Biochemist: How does a small helical binder grip a surface that mixes greasy methionines, prolines and a leucine with glutamates and a glutamine? It has to cover the first group without stranding the second.

The target, an ester cyclase from Actinomycetes: MSEDKTTELARRFVEAAWSNSGGYATLEALAAPEFSVKYSLMPAPIEGVEAYCALLRQTRASLEDIYIKFVHVATQGNTAVFSWEGGGTHKGEIMGIPGTGGALHWTGISIVEVTDGKVTKEWGEEDSARVLRQLGVIPAGI

The starting minibinder, 63 residues long: LSEGSRRLLAFLRSPNETVLEASEPAARRSPDEGARLRRVEELRRINDDFLARLEAALEEAER

Predicted complex (target, then binder):
């Protein structure tokens, strides 16, 4: 598979995960049966697209108007890497804090592996400290 | 524990529980149900151990 096709598939996958309404059918179509994603904030990987979609639906219970904006993109072989900015509106409870109606925004990097036209793995790194400061869980000057 | 520590533990616990709760029905639909359910239980133990250790560390820090 060409690197352009790898980038296209990986971009569609990440956009489907973090689009405003969620592209769950697209995620299910693009994910390999062995798909997994690891976020550094979670001690274990998320295995299977069904579990991933459940997490994404839970996220949308707390955030509305979700968006993602890619900043840098680089692909080598079957691995695409995206840096991005993202966010949403704080509509539902997060960490016991009721929705404020305020904007939340943060940044991250997604590393996506594509094999045989399917997404097999994702690694995600995100600036969770920024979100925690916006929620008032940790002090703003940290 | 302080309220901030309780909120942090809940924040980390909730997504792990959501993922594991979705994984169990998916495993039951798998041809490898037994192996998949054992994997789900392994992931549950990893998450539970992490949260228990984090709680203990927070209690020690607040003592």
């Amino acid at each position: 598979m060409s690197e352009d096709k790898t980038t296209e598939l990986a971009r569609r996958f990440v956009e489907a995960a973090w689009s405003n309404s969620g592209g769950y059918a697209t995620l299910e179509a693009l994910a390999a049966p062995e798909f997994s994603v690891k976020y550094s904030l979670m001690p274990a990987p998320i295995e299977g697209v069904e579990a991933y979609c459940a997490l994404l639906r839970q996220t949308r219970a707390s955030l509305e108007d979700i968006y993602i904006k890619f900043v840098h993109v680089a692909t080598q072989g079957n691995t695409a890497v995206f840096s991005w900015e993202g966010g949403g509106t704080h509509k539902g409870e997060i960490m016991g804090i009721p929705g404020t109606g305020g904007a939340l925004h943060w940044t991250g990097i997604s590393i996506v592996e594509v094999t045989d036209g399917k997404v097999t793995k994702e690694w995600g790194e995100e600036d969770s400290a920024r979100v925690l400061r916006q929620l008032g869980v940790i002090p703003a000057g940290i | 524990l302080s309220e901030g520590s309780r909120r942090l533990l809940a924040f980390l616990r909730s997504p792990n529980e959501t993922v594991l709760e979705a994984s169990e029905p998916a495993a039951r639909r798998s041809p490898d149900e037994g192996a998949r359910l054992r994997r789900v239980e392994e992931l549950r133990r990893i998450n539970d151990d992490f949260l228990a250790r984090l709680e203990a560390a927070l209690e020690e820090a607040e003592r």

Structural biologist: Every structure and effect here comes from a prediction model, with no binding measured. The binder's first helix lies along target A51, A54 and Q58 and reaches M95, while its second covers the target loop from P43 to E47.

Biochemist: The first trial is P15A with R39N. Binder P15 grazes target M42, L55 and Q58, and binder R39 forms a salt bridge with target E47.

Structural biologist: Computed binding goes down sharply. A15 adds little, and N39 only hydrogen-bonds to E47, so losing the charge pair is a plausible cause.

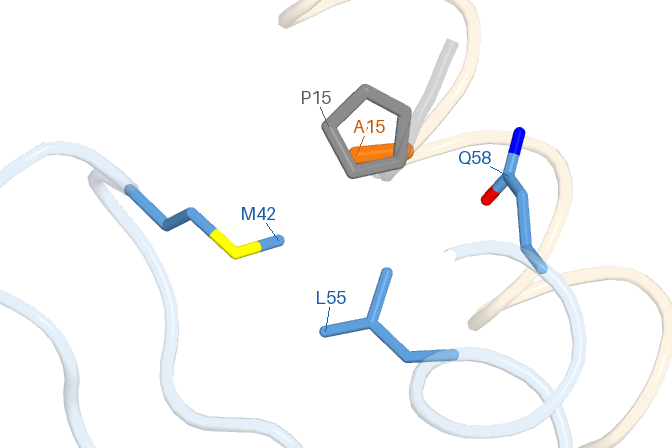
P15A near target M42, L55 and Q58, with the old side chain gray, the new one orange and target residues blue. Only one of the repeated predictions is pictured each time, with dashes for its possible hydrogen bonds; the discussion ignores those that don't recur across predictions.

Biochemist: What about P15R with N16F? Binder N16 only brushes target M42 and P43.

Structural biologist: The pair is predicted to improve binding and becomes the template, the design we build on. R15 lies against target L55 and hydrogen-bonds to T59, while F16 covers M42 and P43. Both probably use surface that was left idle.

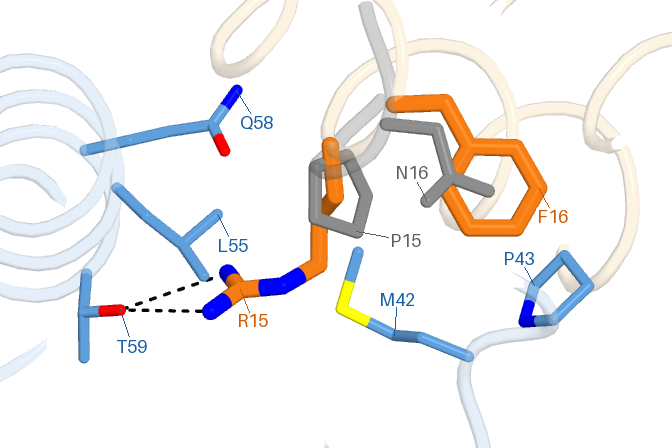
P15R and N16F with target M42, P43, L55, Q58 and T59.

Biochemist: Next, R15P, T18A and S23L. Besides R15's contacts, binder T18 rests on target A54 and hydrogen-bonds to Q58, while binder S23 skims E47 and A51.

Structural biologist: The modelled interaction gets much weaker, with no reliable placement of the binder. Removing two hydrogen-bonding side chains may explain it, though S23L could contribute.

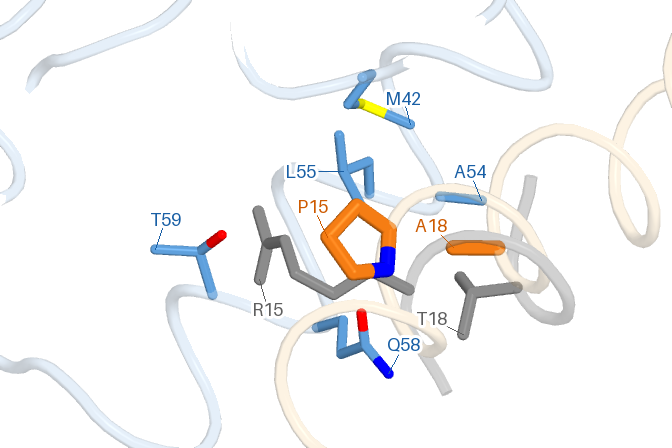
T18A and R15P overlaid on the template's pose, near target A54, L55, Q58 and T59.

Biochemist: And G4W with A22R? Binder G4 hardly reaches target M95, and binder A22 sits against target A51.

Structural biologist: Computed binding drops steeply, and the binder's position becomes uncertain. Alanine against alanine suggests too little room for arginine, but the tryptophan cannot be cleared.

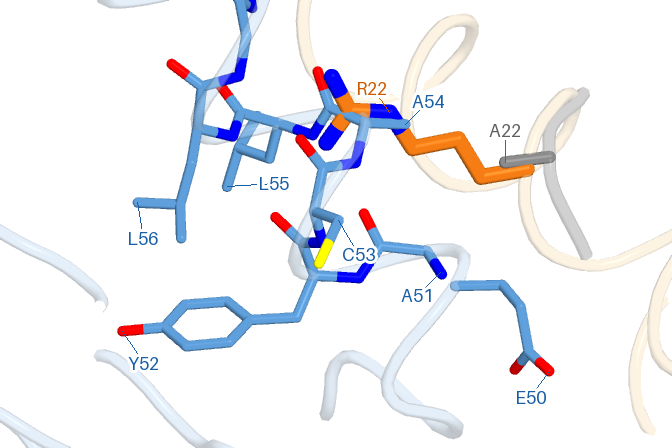
A22R overlaid on the template's pose, beside target E50 through Q58.

Biochemist: Then F16L with N47V. Binder F16 covers target M42 and P43, and binder N47 grazes P43 and A44.

Structural biologist: Computed binding goes up, and both enter the template. L16 keeps the same partners, V47 makes no lasting contact, and R15 gains a hydrogen bond to the target L55 backbone. The contacts don't show which substitution helps.

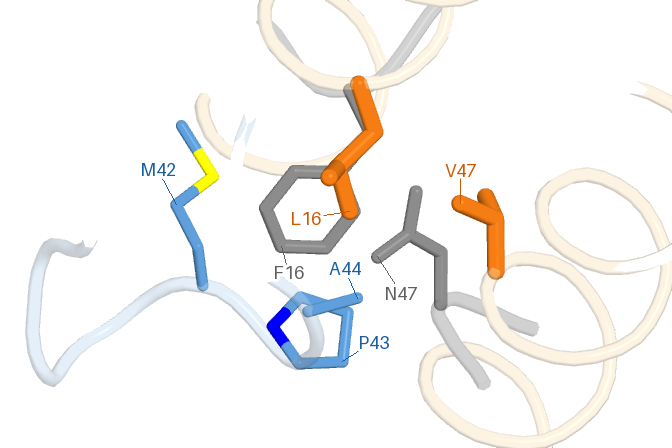
F16L and N47V with target M42, P43 and A44.

Biochemist: What of A22M with R36A? Binder A22 faces target A51, and binder R36 scarcely meets target P33.

Structural biologist: They are predicted to impair binding severely, leaving no dependable pose. With R36 so peripheral, crowding at position 22 is the likelier cause.

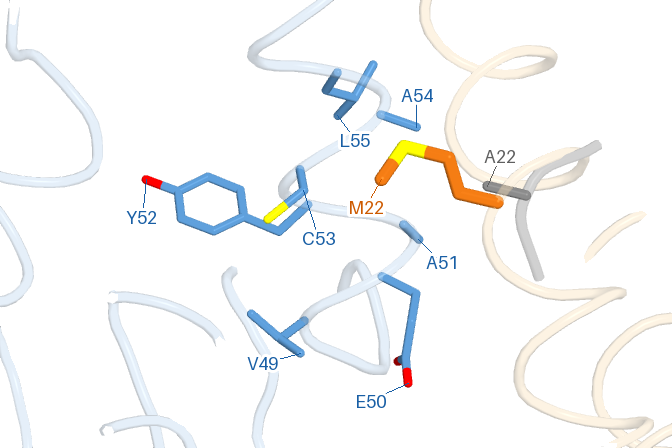
A22M overlaid on the template's pose, beside target V49 through L55.

Biochemist: Now L12S and R15H. Binder L12 brushes target L41, while R15 lies on L55 and hydrogen-bonds to its backbone, Q58 and T59.

Structural biologist: The modelled interaction gets far weaker, and no convincing complex emerges. Histidine probably cannot span arginine's partners, and serine may also destabilize the helix.

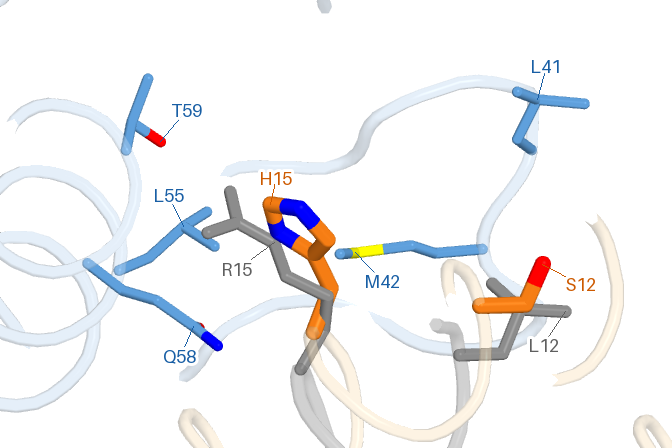
R15H and L12S with target L41, M42, L55, Q58 and T59.

Biochemist: Suppose those same binder positions take L12M and R15Q.

Structural biologist: Computed binding goes down, though less drastically. M12 grazes target L41 and M42. Q15 still lies on L55 but makes none of arginine's hydrogen bonds, which suggests that they matter.

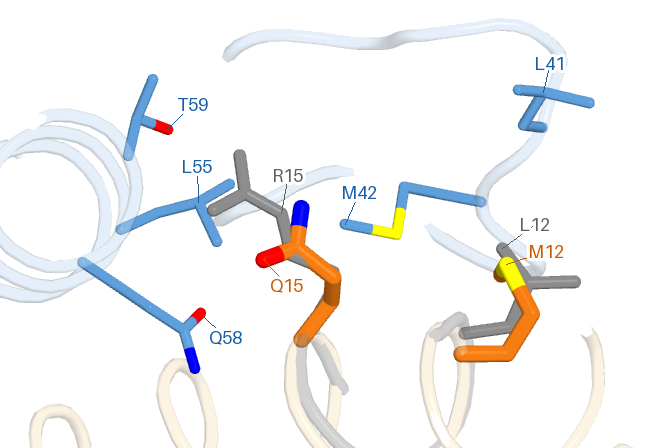
R15Q and L12M with target L41, M42, L55, Q58 and T59.

Biochemist: How about R7N, R15N and F50E? Alongside R15's network, binder R7 hydrogen-bonds to the backbone of target M95 and G96, and binder F50 rests on target P43.

Structural biologist: Predicted binding falls heavily, with no settled pose. Two long donors are shortened and a nonpolar contact becomes charged, so any of the three could be responsible.

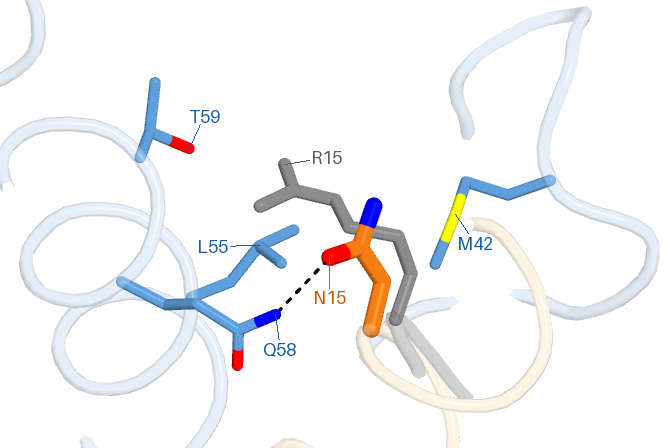
R15N with target M42, L55, Q58 and T59.

Biochemist: Take F11V with R15M. Binder F11 leans on target M95, and R15 spans L55, Q58 and T59.

Structural biologist: This is predicted to impair binding greatly, and the model cannot place the binder with confidence. Methionine has length but no hydrogen-bond donor, and valine may fall short of M95.

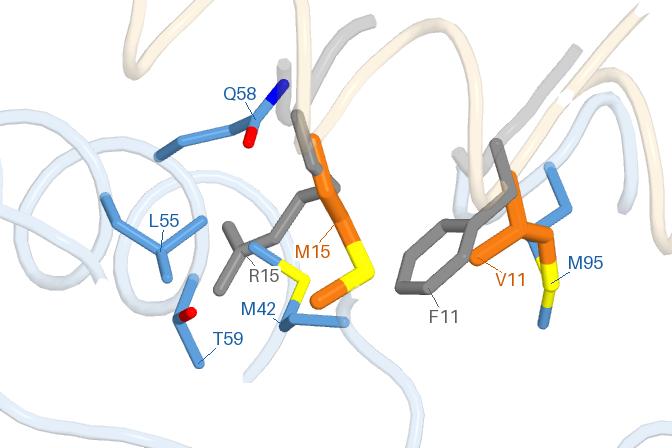
R15M and F11V with target M42, L55, Q58, T59 and M95.

Biochemist: And A26K with I46L? Binder A26 sits against target E50, and binder I46 against target P43.

Structural biologist: Computed binding goes down a long way. K26 forms no lasting contact despite the nearby glutamate, and L46 merely grazes P43 and A44. Close fit seems to count for more here than a possible charge pair.

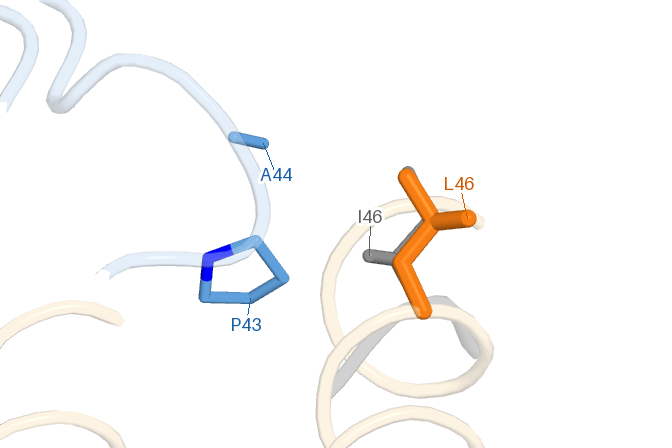
Binder I46L with target P43 and A44.

Biochemist: Next come R29Q and R39D. Binder R29 skims target E50, and R39 pairs with target E47.

Structural biologist: The modelled interaction weakens greatly, and the pose is unresolved. Aspartate would put like charges together where the salt bridge was, a likely penalty.

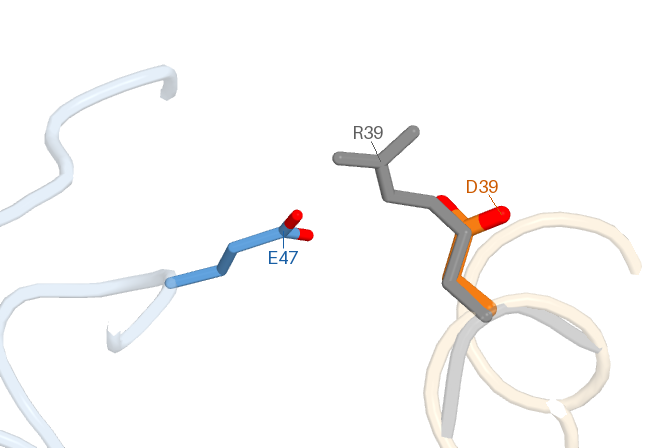
R39D overlaid on the template's pose, near target E47.

Biochemist: What about S14F with L16D? Binder S14 hydrogen-bonds to target Q58, and L16 covers M42 and P43.

Structural biologist: Computed binding plunges, with no trustworthy placement. Each plausibly mismatches its partner, one offering a ring to an amide and the other a charge to a greasy patch.

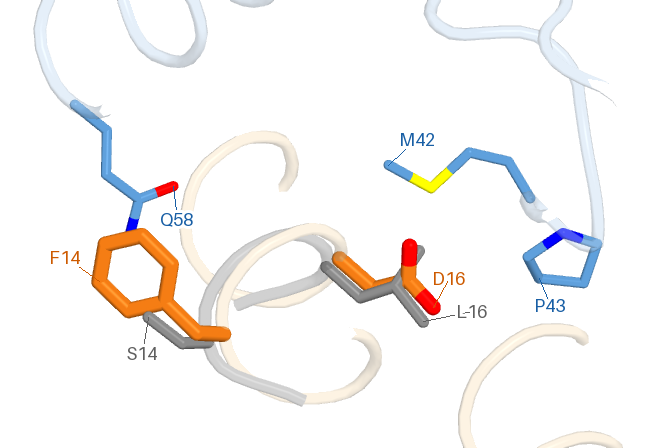
S14F and L16D overlaid on the template's pose, near target M42, P43 and Q58.

Biochemist: Now L16F with R39H, changing the binder's contacts with target M42 and P43 and its salt bridge to E47.

Structural biologist: The modelled interaction gets much weaker. F16 keeps both partners, while H39 touches E47 without a salt bridge. Since an earlier template accommodates F16, histidine is the stronger suspect.

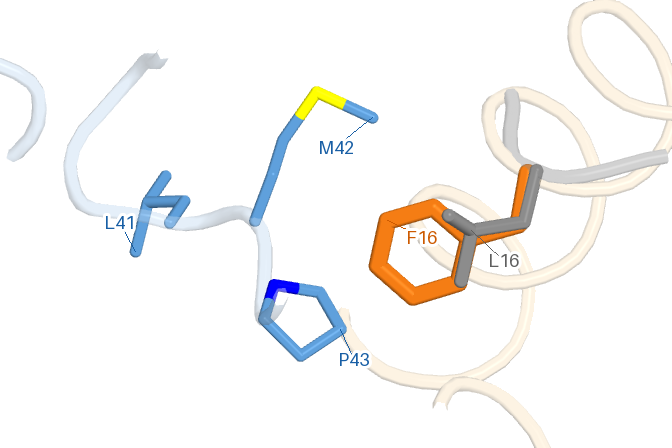
L16F with target L41, M42 and P43.

Biochemist: Consider L16F, P25A and V47N. Binder L16 covers target M42 and P43, while binder P25 and V47 have no lasting target contacts.

Structural biologist: Computed binding goes up, giving a new template. F16 keeps that patch, N47 grazes P43 and A44, and A25 stays off the target. Binder F11 gains target E93 and I94, and S23 bonds to the E47 backbone, though R7 and R15 lose some contacts. This is the second trial's design plus P25A, so that substitution appears helpful, perhaps because removing proline regularizes the helix.

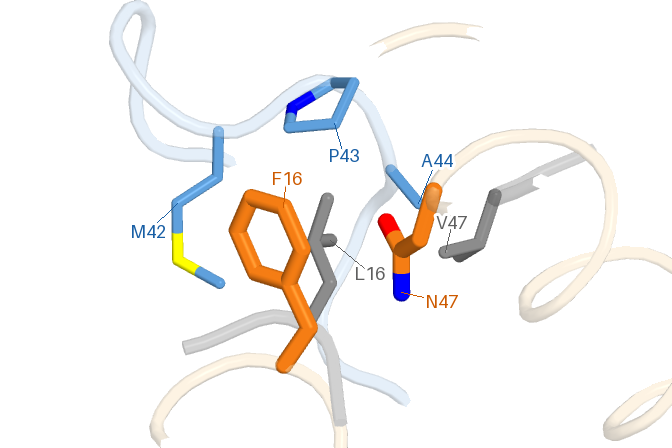
L16F and V47N with target M42, P43 and A44.

Biochemist: And V19Y, A22W and N47M? Binder V19 nestles against target I46 and L55, A22 against A51, and N47 brushes P43 and A44.

Structural biologist: They are predicted to impair binding badly, and no credible pose remains. Two large rings probably overfill a close-fitting helix face.

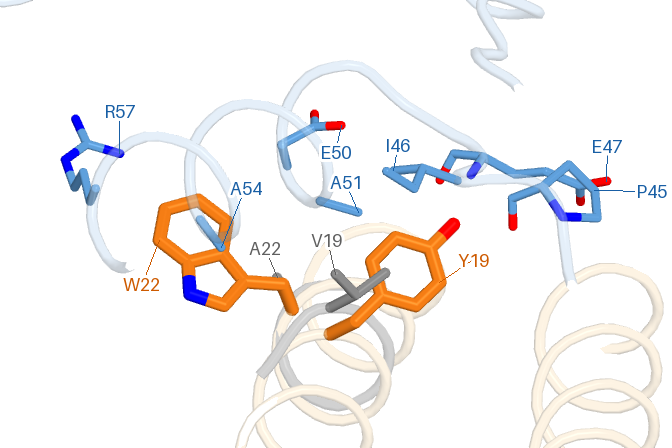
V19Y and A22W overlaid on the template's pose, near target P45, I46, E47, E50, A51, A54 and R57.

Biochemist: Which design comes out best overall?

Structural biologist: The one carrying P15R, N16F and P25A. Its computed binding is far stronger than the starting design's, and its interface is modelled with confidence.

Its sequence: LSEGSRRLLAFLRSRFETVLEASEAAARRSPDEGARLRRVEELRRINDDFLARLEAALEEAER

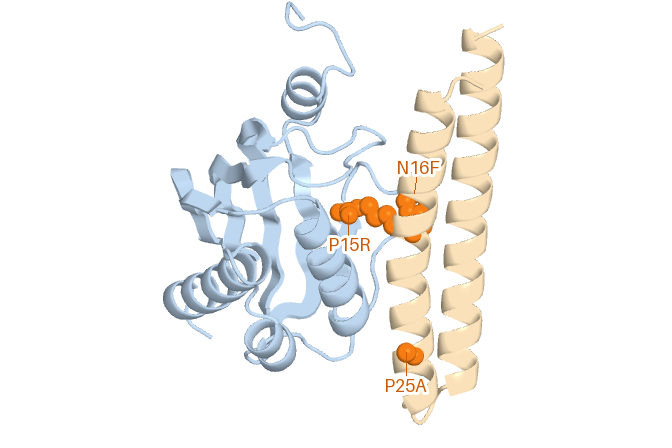
The final complex, with the target pale blue, the binder pale orange and side chains that differ from the start as orange spheres.

Biochemist: So what does this target want from a binder?

Structural biologist: The predictions favor arginine at binder 15, lying across target L55 and bonding to T59, and at binder 39, pairing with E47. They favor phenylalanine or leucine at binder 16 over M42 and P43, and alanine over proline at 25. The best model also keeps binder R7 and F11 on the target's E93 to G96 loop, small polar S14 and T18 at Q58, and nonpolar binder I46 and F50 on P43.

Where the helices meet, they favor compact side chains at binder 19, 22 and 26. They argue against bulk there, acids facing target E47 or the greasy patch, and giving up the arginines at 15 and 39. Because substitutions come in groups, most of these single-position preferences remain inferences.